# Minibinder variants against LptC

The target is the LPS export ABC transporter periplasmic protein LptC from Flavobacteriaceae.

Target sequence: MNIVTVIAVTMFFSCESNLKEVQKMNALNKTPVGVAENFVLKYTDSTKLTAVVSGPVYEDYSNQPFPYREFPKGVHVDFYDEDNQKSTVSANYGIIYLNTKLIDMQGNVILETYDGKRLNAPQLYWDQNNQWIFTEGDYVFTSPDLNMKGVGIDFNKEFTVVSSHENSGSAVVKDDAQTETE

Starting binder sequence: GPILVELTYTYKGYQVYQSISDDDDEDDGTYKFTAYVFDKDGNLVLEYEDYFYIDEDDIDDEKLFEINLLIDLRILEYLSKIFQLIKEYEN

Modelled complex:
């Protein structure tokens, strides 16, 4: 065995050994970094409240090889636009993947905007990097003018860009509404 | 400086307040962490302050998002420190 082969084998075993030690420590230390109860997290920008995240339990697993934050007993978010108009989202469970900045909300997900739009879904992703909200599963979308359901929907947080993959629904036709007032 | 994020919660019957604010001393990305811990009767039993730095050179939209995420992570990273201080107080 020449010197190069010995060096390559040694480096491989050292890397594998370190990875195994980290995985072993993580398996033995499956407790969260921190656990908070009845938490309220407020974000402020120059005296303006921009978001409030709250829930009964928050768990921080940033000590894991793929770090995450978990809301095992539900989560509620208020968020505000530049005109202080409030929108909300709630779910029975939430998880934030810290490396990808992907939020996964599960269980009776309800998003309501200040202007009366509402989305119900069993599960909803929020991609913080792209500021894009989506699901590959079932959804129900309602607004004053539209009631729609389907499988798969993508939108921005303002609901100004919406793409639905498979959908069905009904709409209030403005001409019919005017005719009915006769 | 102005408060950027606040967190309140209950731990082992203590009420905890944590905040991160912009440090007014320098235009350089220094931030101040503050925490207050109250017992079940509402008495202040612990105070803690710390400072941390985030490099803000070459700010663009991607860098600004990165800074905000680091501040989000930092206020929650202090949980283990606050839990340690509470444990030491109980000794």
């Amino acid at each position: 065995m020449n010197i190069v082969t010995v060096i390559a084998v040694t480096m491989f075993f050292s890397c594998e050994s370190n990875l195994k030690e980290v995985q072993k420590m993580n398996a033995l230390n499956k407790t969260p970094v921190g656990v908070a109860e009845n938490f309220v997290l407020k974000y402020t920008d120059s005296t303006k409240l921009t978001a409030v995240v709250s829930g009964p339990v928050y768990e921080d697993y940033s000590n894991q090889p793929f770090p995450y934050r978990e809301f095992p007993k539900g989560v509620h978010v208020d968020f505000y636009d530049e005109d202080n108009q409030k929108s909300t989202v709630s779910a029975n469970y939430g998880i934030i993947y810290l490396n990808t900045k992907l939020i996964d909300m599960q269980g009776n997900v309800i998003l309501e905007t200040y202007d009366g739009k509402r989305l119900n879904a069993p599960q909803l992703y929020w991609d913080q990097n792209n500021q894009w909200i989506f699901t590959e599963g079932d959804y129900v979308f309602t607004s004053p003018d539209l009631n729609m359901k389907g499988v798969g929907i993508d939108f921005n947080k303002e609901f100004t860009v919406v793409s639905s993959h498979e959908n069905s629904g009904s709409a209030v036709v403005k001409d019919d509404a005017q005719t009915e007032t006769e | 400086g102005p408060i950027l994020v606040e967190l309140t919660y209950t731990y082992k019957g203590y009420q905890v307040y944590q905040s991160i604010s912009d440090d007014d001393d320098e235009d350089d990305g220094t931030y101040k962490f503050t925490a207050y811990v109250f017992d079940k009767d509402g008495n202040l039993v612990l105070e803690y302050e710390d400072y941390f730095y985030i490099d803000e050179d070459d700010i663009d939209d991607e860098k600004l998002f990165e800074i905000n995420l680091l501040i989000d992570l930092r206020i929650l990273e202090y949980l283990s420190k606050i839990f340690q201080l509470i444990k030491e107080y109980e000794n």

All structures and binding outcomes described here are computational predictions, and none has been measured in an experiment.

## The first strand and the helix

Trial 1 applies Tyr9Lys + Leu73Gln to the starting design, the initial template, and underperforms it by a wide margin in silico. In the template, Tyr9 on the binder's first strand rests against target Ala36 and Phe39, while binder Leu73, in the helix, only grazes target Arg69 and Leu98. The variant cannot be placed reliably, so its contacts are unknown. A charge beside that nonpolar patch is a plausible cause, although the helix replacement may contribute.

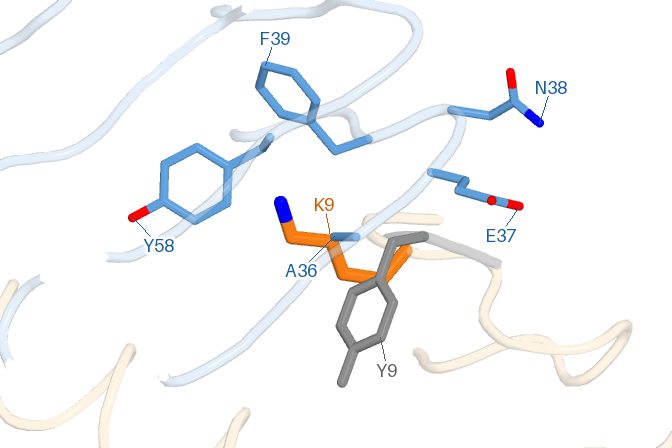
Tyr9Lys laid onto the template's pose near target Ala36, Glu37, Asn38, Phe39 and Tyr58, with the old side chain gray, the new one orange and target residues blue. Each close-up shows one of several predicted models, with close polar atoms joined by dashes; the text follows the consensus of the predictions, so the two can differ.

In trial 2, Thr8Glu + Leu76Ile performs about as well as the template, which is kept. Binder position 8 retains its backbone hydrogen bond with target Val40, as expected of main-chain pairing, and now also leans on that residue. Binder position 76 stays on target Tyr58 and exchanges target Arg69 for Asp60, suggesting that either aliphatic shape fits.

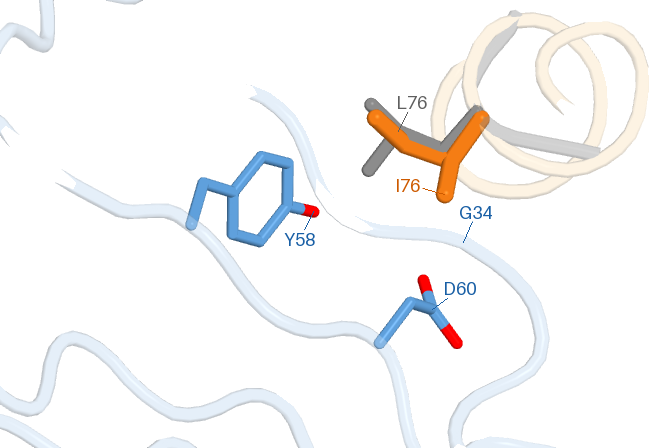
Leu76Ile with target Gly34, Tyr58 and Asp60, the old binder laid onto the new pose.

Trial 3, Tyr11Phe + Glu62Asp, greatly outperforms the template in silico and takes its place. Without its hydroxyl, the ring at binder position 11 brushes target Gly34 as well as Val35, while loop position 62 has no lasting contact before or after. Binder Pro2 gains a backbone hydrogen bond with target Ser46. A less polar ring and longer strand pairing could both help, but these modest changes do not explain so large a gain.

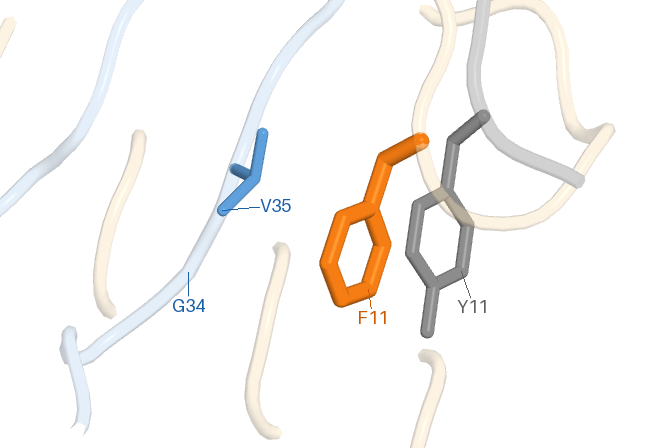
Tyr11Phe beside target Gly34 and Val35.

Val5Met + Glu77Asp, in trial 4, underperforms the new template. Binder Met5 lies against target Tyr43 as valine does, and helix residue Asp77 forms a salt bridge with target Arg69. However, the bond between binder Pro2 and target Ser46 disappears. Valine's branched side chain favors strands, so removing it may loosen the pairing.

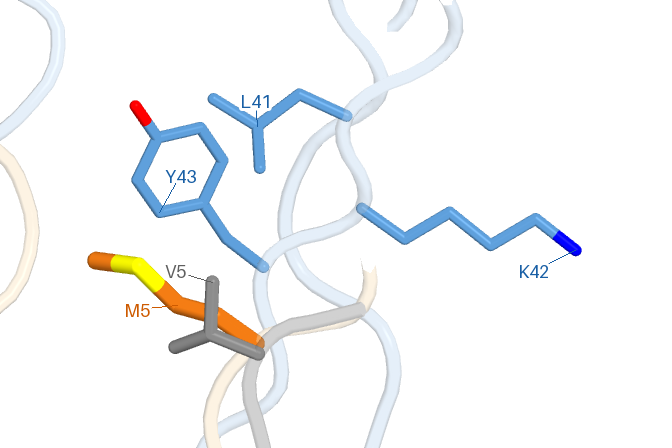
Val5Met beside target Leu41, Lys42 and Tyr43.

## The loop before the helix and the paired strand

Trial 5 introduces Phe65Leu + Glu66Gly, which outperforms the template in silico and is carried forward. The pose shifts: binder position 65 leaves the polar target Asn129 for the hydrophobic target Phe79, Trp126 and Ile133, and binder Gly66 comes just within reach of target Ala51. Binder Asp62 gains a salt bridge with target Lys157, and binder Val5 settles against target Leu41. Glycine's flexibility may let leucine reach a better-matched surface, but their effects are not separated.

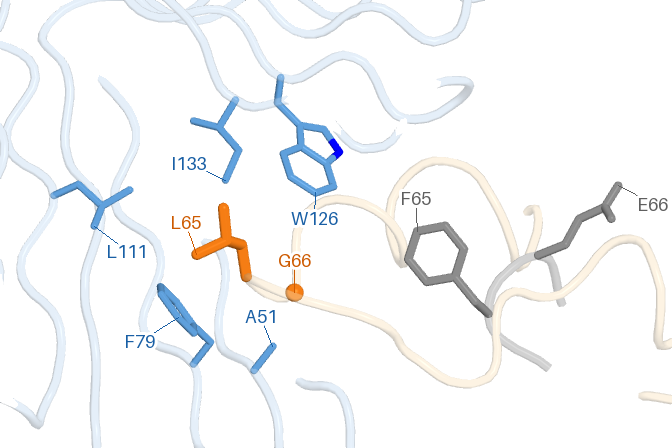
Phe65Leu + Glu66Gly with target Ala51, Phe79, Leu111, Trp126 and Ile133, the old binder laid onto the new pose.

With Val5Tyr + Glu6Asp, trial 6 underperforms. Binder Asp6 preserves the backbone bond to target Lys42, but binder Tyr5 contacts target Tyr43 without reaching Leu41. The binder moves, and its Asp62 and Leu64 lose their hold on target Lys157. Together with trial 4, this suggests that position 5 prefers a compact side chain, though both trials include a second replacement.

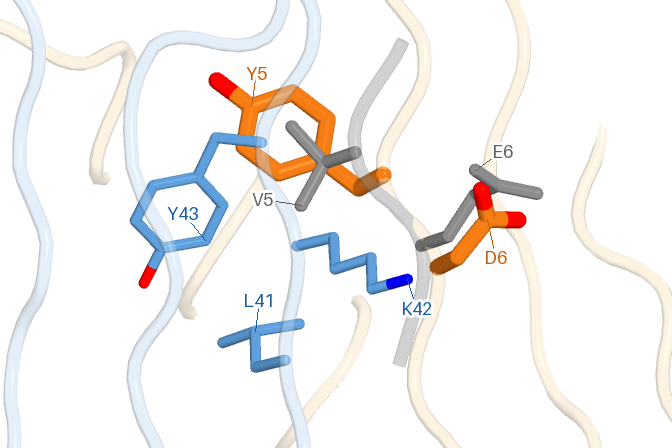
Val5Tyr + Glu6Asp beside target Leu41, Lys42 and Tyr43.

Trial 7 tests Leu64Phe + Leu79Thr, which roughly matches the template and is not adopted. Where binder Leu64 meets target Lys157 and Glu158, the larger ring spreads over target Trp126, Gln128, Gln131, Ile133 and Lys157. Meanwhile, binder Thr79 scarcely reaches target Tyr58, and the Asp62 salt bridge is lost. Gains and losses may cancel.

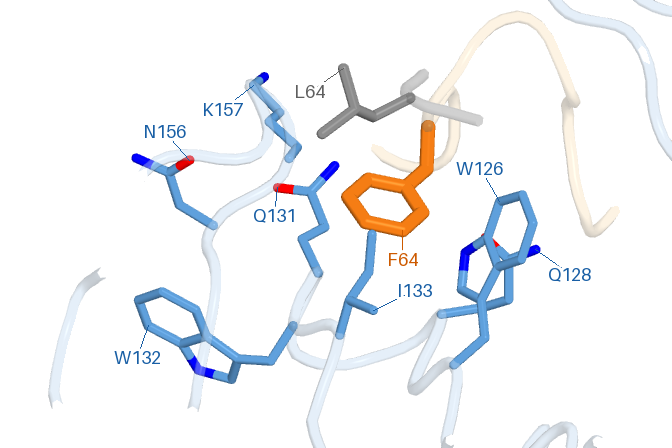
Leu64Phe among target Trp126, Gln128, Gln131, Trp132, Ile133, Asn156 and Lys157.

Tyr9Met + Leu65Val leaves predicted binding about the same in trial 8. Binder Met9 keeps the contact with target Ala36, which suggests that this site accepts a nonpolar side chain without a ring. The shorter binder Val65 loses leucine's contacts with target Phe79, Trp126 and Ile133. The contacts do not explain why that costs so little.

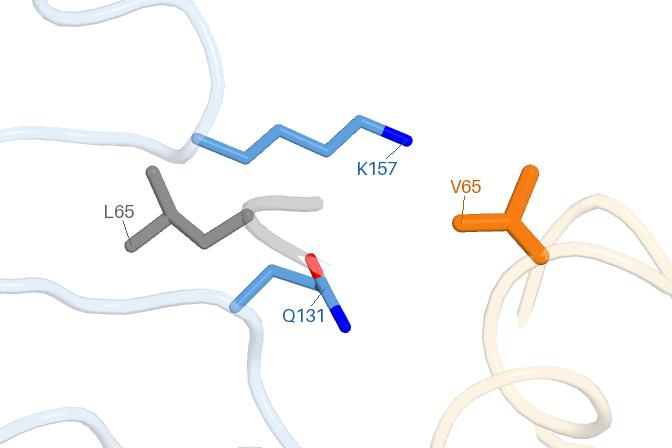
Leu65Val with target Gln131 and Lys157, the old binder laid onto the new pose.

In trial 9, Ile3Leu + Asn68Ile underperforms the template in silico. Binder position 3 sits more closely against target Asp45. In the loop, binder Asn68 hydrogen-bonds to target Trp126 and lies against it and Gln128, whereas isoleucine merely skims target Tyr43. Its side chain cannot form hydrogen bonds, which may account for the decline.

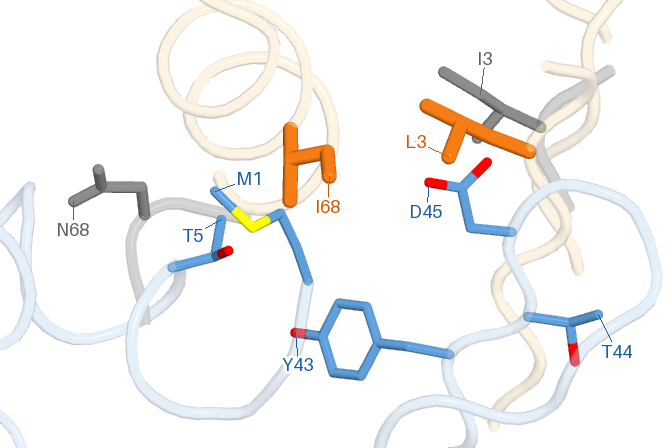
Ile3Leu + Asn68Ile with target Met1, Thr5, Tyr43, Thr44 and Asp45, the old binder laid onto the new pose.

Trial 10, Leu7Ala + Ile67Val, is about level with the template. Binder position 7 gives up close packing with target Phe39 and Leu41, and position 67 withdraws from target Val77, Ile103 and Met105. Binder Tyr9 and Leu79 now contact target Phe39, possibly compensating for the smaller side chains.

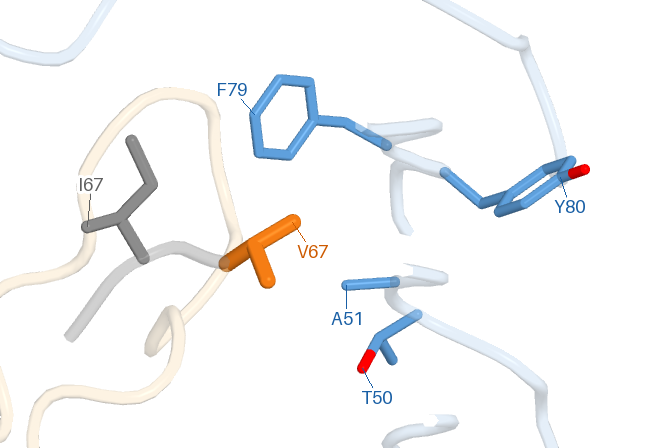
Ile67Val with target Thr50, Ala51, Phe79 and Tyr80, the old binder laid onto the new pose.

## The start of the helix and its surroundings

Leu4Gln + Leu69Phe underperforms in trial 11. Binder position 4 keeps its backbone bond with target Thr44. Binder Leu69 both touches and hydrogen-bonds to target Tyr43, the latter through its backbone, whereas phenylalanine lies against target Lys101 and Gln128. The binder's Asp62 salt bridge also breaks. Either this rearrangement or the more polar strand could be responsible.

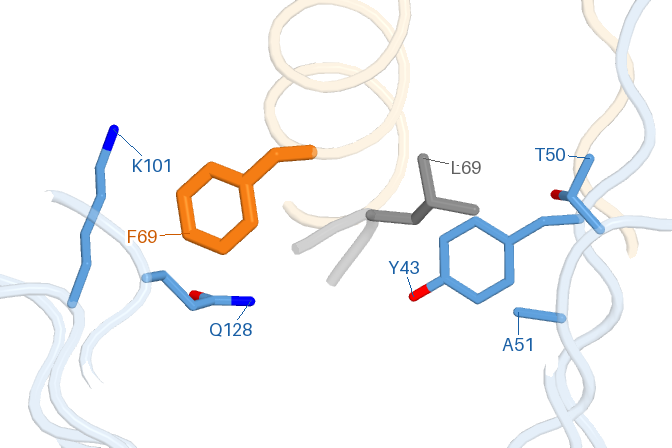
Leu69Phe with target Tyr43, Thr50, Ala51, Lys101 and Gln128.

Trial 12 pairs Leu4Glu + Leu70Val and also underperforms in silico. The backbone bond to target Thr44 again survives. Binder Leu70 reaches the nonpolar target Val53 and Ile96, but valine only grazes target Lys101. Lost hydrophobic contact is a reasonable explanation, although this trial shares a polar position 4 with the previous one.

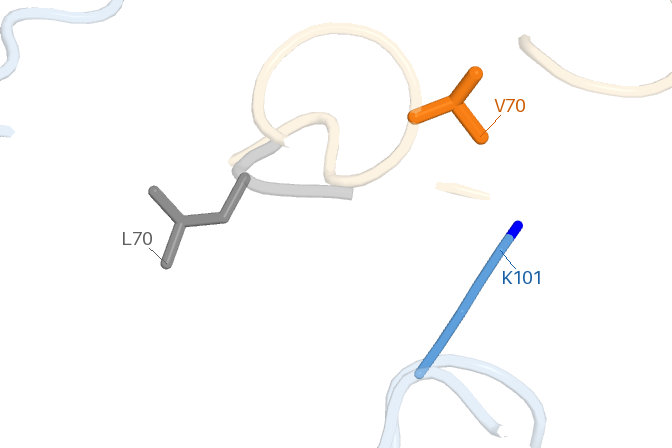
Leu70Val near target Lys101, the old binder laid onto the new pose.

For Leu69Ile + Leu79Thr, trial 13 shows essentially no change. Binder Ile69 remains against target Tyr43 without the backbone hydrogen bond, and binder Thr79 again makes only marginal contact with target Tyr58. The loop's salt bridge to target Lys157 is lost, as in trial 7, so it appears dispensable.

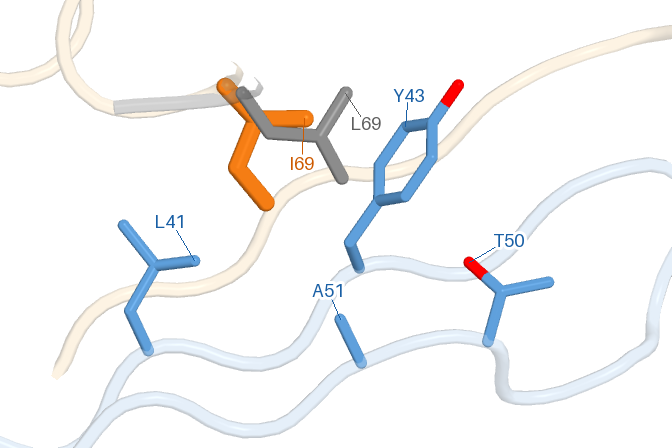
Leu69Ile with target Leu41, Tyr43, Thr50 and Ala51.

Phe11Tyr + Leu70Lys, in trial 14, underperforms severely. Restoring the hydroxyl at binder position 11 is accompanied by loss of packing with target Gly34, and binder Lys70 finds no stable partner in place of target Val53 and Ile96. The pose shifts, and binder Pro2 parts from target Ser46. Both replacements add polarity at nonpolar contacts, and trials 3 and 12 are consistent with either being harmful.

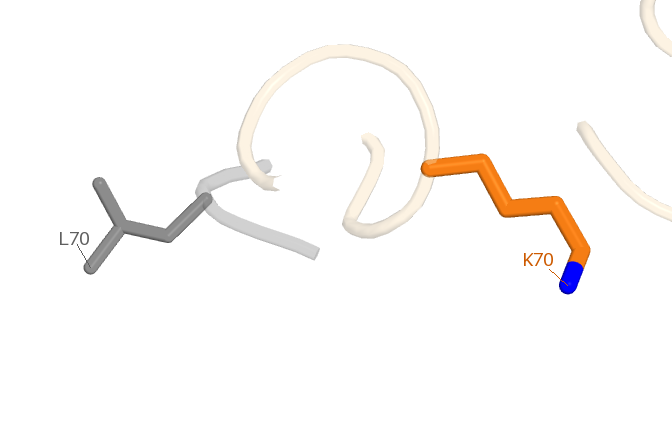
Leu70Lys, the old binder laid onto the new pose, with no target residue near enough to draw.

Trial 15 makes Asp72Leu + Leu79Thr, outperforms the template in silico and succeeds it. Binder position 72 trades a hydrogen bond with target Gln128 for a light touch on target Leu41, while Thr79 once more loosens the contact with target Tyr58. New packing appears elsewhere: binder Tyr9, Lys63 and Leu65 meet target Phe39, Tyr43 and Val89, respectively. Because both earlier pairs containing Leu79Thr are neutral, removing the charge at position 72 may be what helps, but no variant tests it alone.

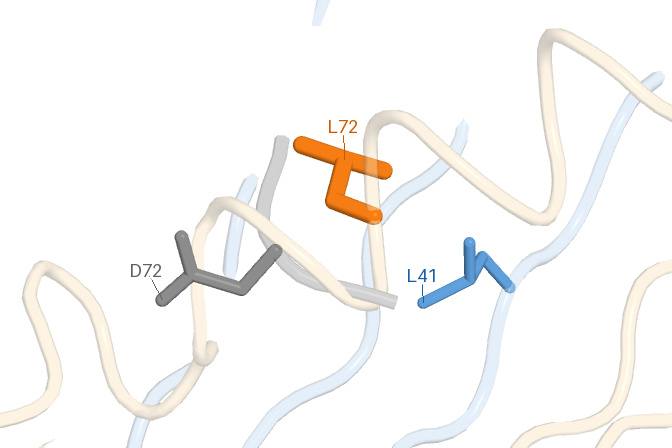
Asp72Leu near target Leu41, the old binder laid onto the new pose.

## The junction of loop and helix

In trial 16, Leu64Phe + Leu69Phe performs on a par with the updated template. Binder position 64 keeps target Trp126 but loses Gln128 and Lys157. Binder position 69 adds target Ile96 and Ile103 to its contacts with Lys101 and Gln128. The rings seem to redistribute packing without a net benefit.

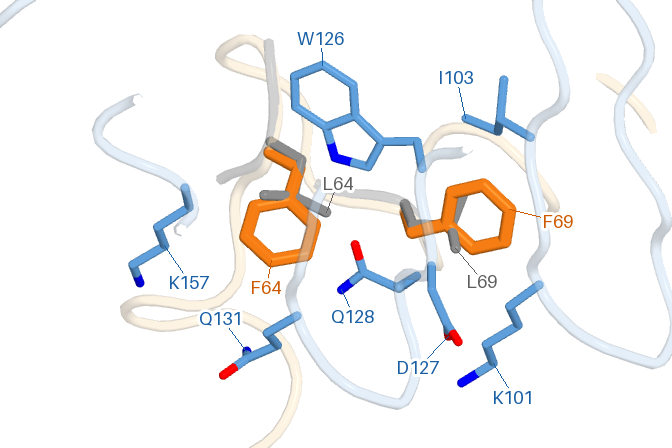
Leu64Phe + Leu69Phe with target Lys101, Ile103, Trp126, Asp127, Gln128, Gln131 and Lys157.

Asp62Ser + Ile67Met makes little difference in trial 17. Binder Ser62 replaces the salt bridge to target Lys157 with a hydrogen bond, so a neutral polar group may suffice. The longer binder Met67 keeps target Tyr43 and Ala51 and also reaches Val53.

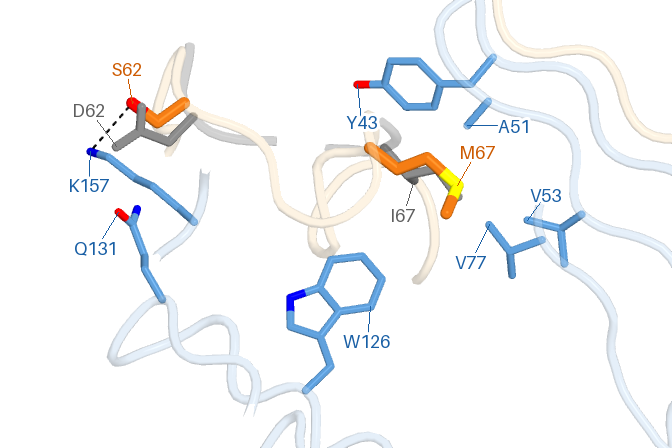
Asp62Ser + Ile67Met with target Tyr43, Ala51, Val53, Val77, Trp126, Gln131 and Lys157.

## The whole interface

The best design is the variant from trial 15, which carries Tyr11Phe + Glu62Asp + Phe65Leu + Glu66Gly + Asp72Leu + Leu79Thr and far outperforms the starting design in silico.

Final binder sequence: GPILVELTYTFKGYQVYQSISDDDDEDDGTYKFTAYVFDKDGNLVLEYEDYFYIDEDDIDDDKLLGINLLILLRILEYTSKIFQLIKEYEN

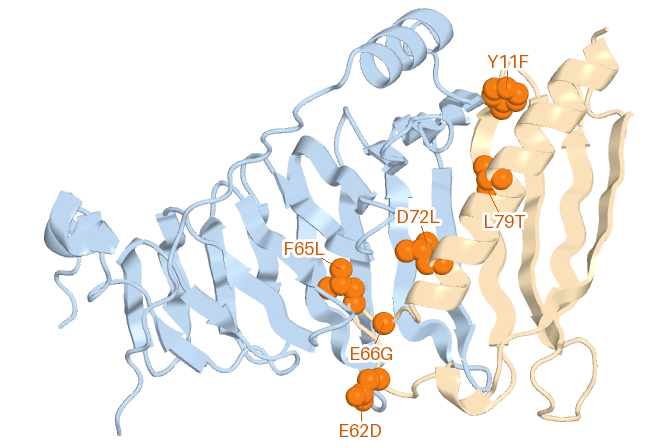
The final complex, with the target pale blue, the binder pale orange and side chains that differ from the start shown as orange spheres.

The predictions favor a binder that pairs a strand with LptC. Binder positions 2, 4, 6, 8 and 10 make backbone hydrogen bonds with target Ser46, Thr44, Lys42, Val40 and Glu37. The alternating binder side chains are best largely nonpolar: compact valine at 5, tyrosine or methionine at 9, and phenylalanine at 11.

In the binder's loop, the favored arrangement combines hydrophobic residues at 64 and 65, near target Trp126, with glycine at 66, a nonpolar residue at 67 and asparagine at 68. Position 62 accepts aspartate or serine opposite target Lys157. The binder's helix does best with leucine at 70 and 72, although neither packs closely with the target in the final model. Its Leu69 and Leu73 meet target Lys101, its Leu76 and Phe83 cover target Tyr58, and its Ser80 hydrogen-bonds to target Asp60 and Arg69.

With the caution that all replacements come in pairs, the predictions disfavor lysine at binder positions 9 and 70, tyrosine at 11, larger residues at 5, polar residues at 4, isoleucine at 68 and valine at 70. Added aromatic bulk at 64 and 69 brings no predicted gain.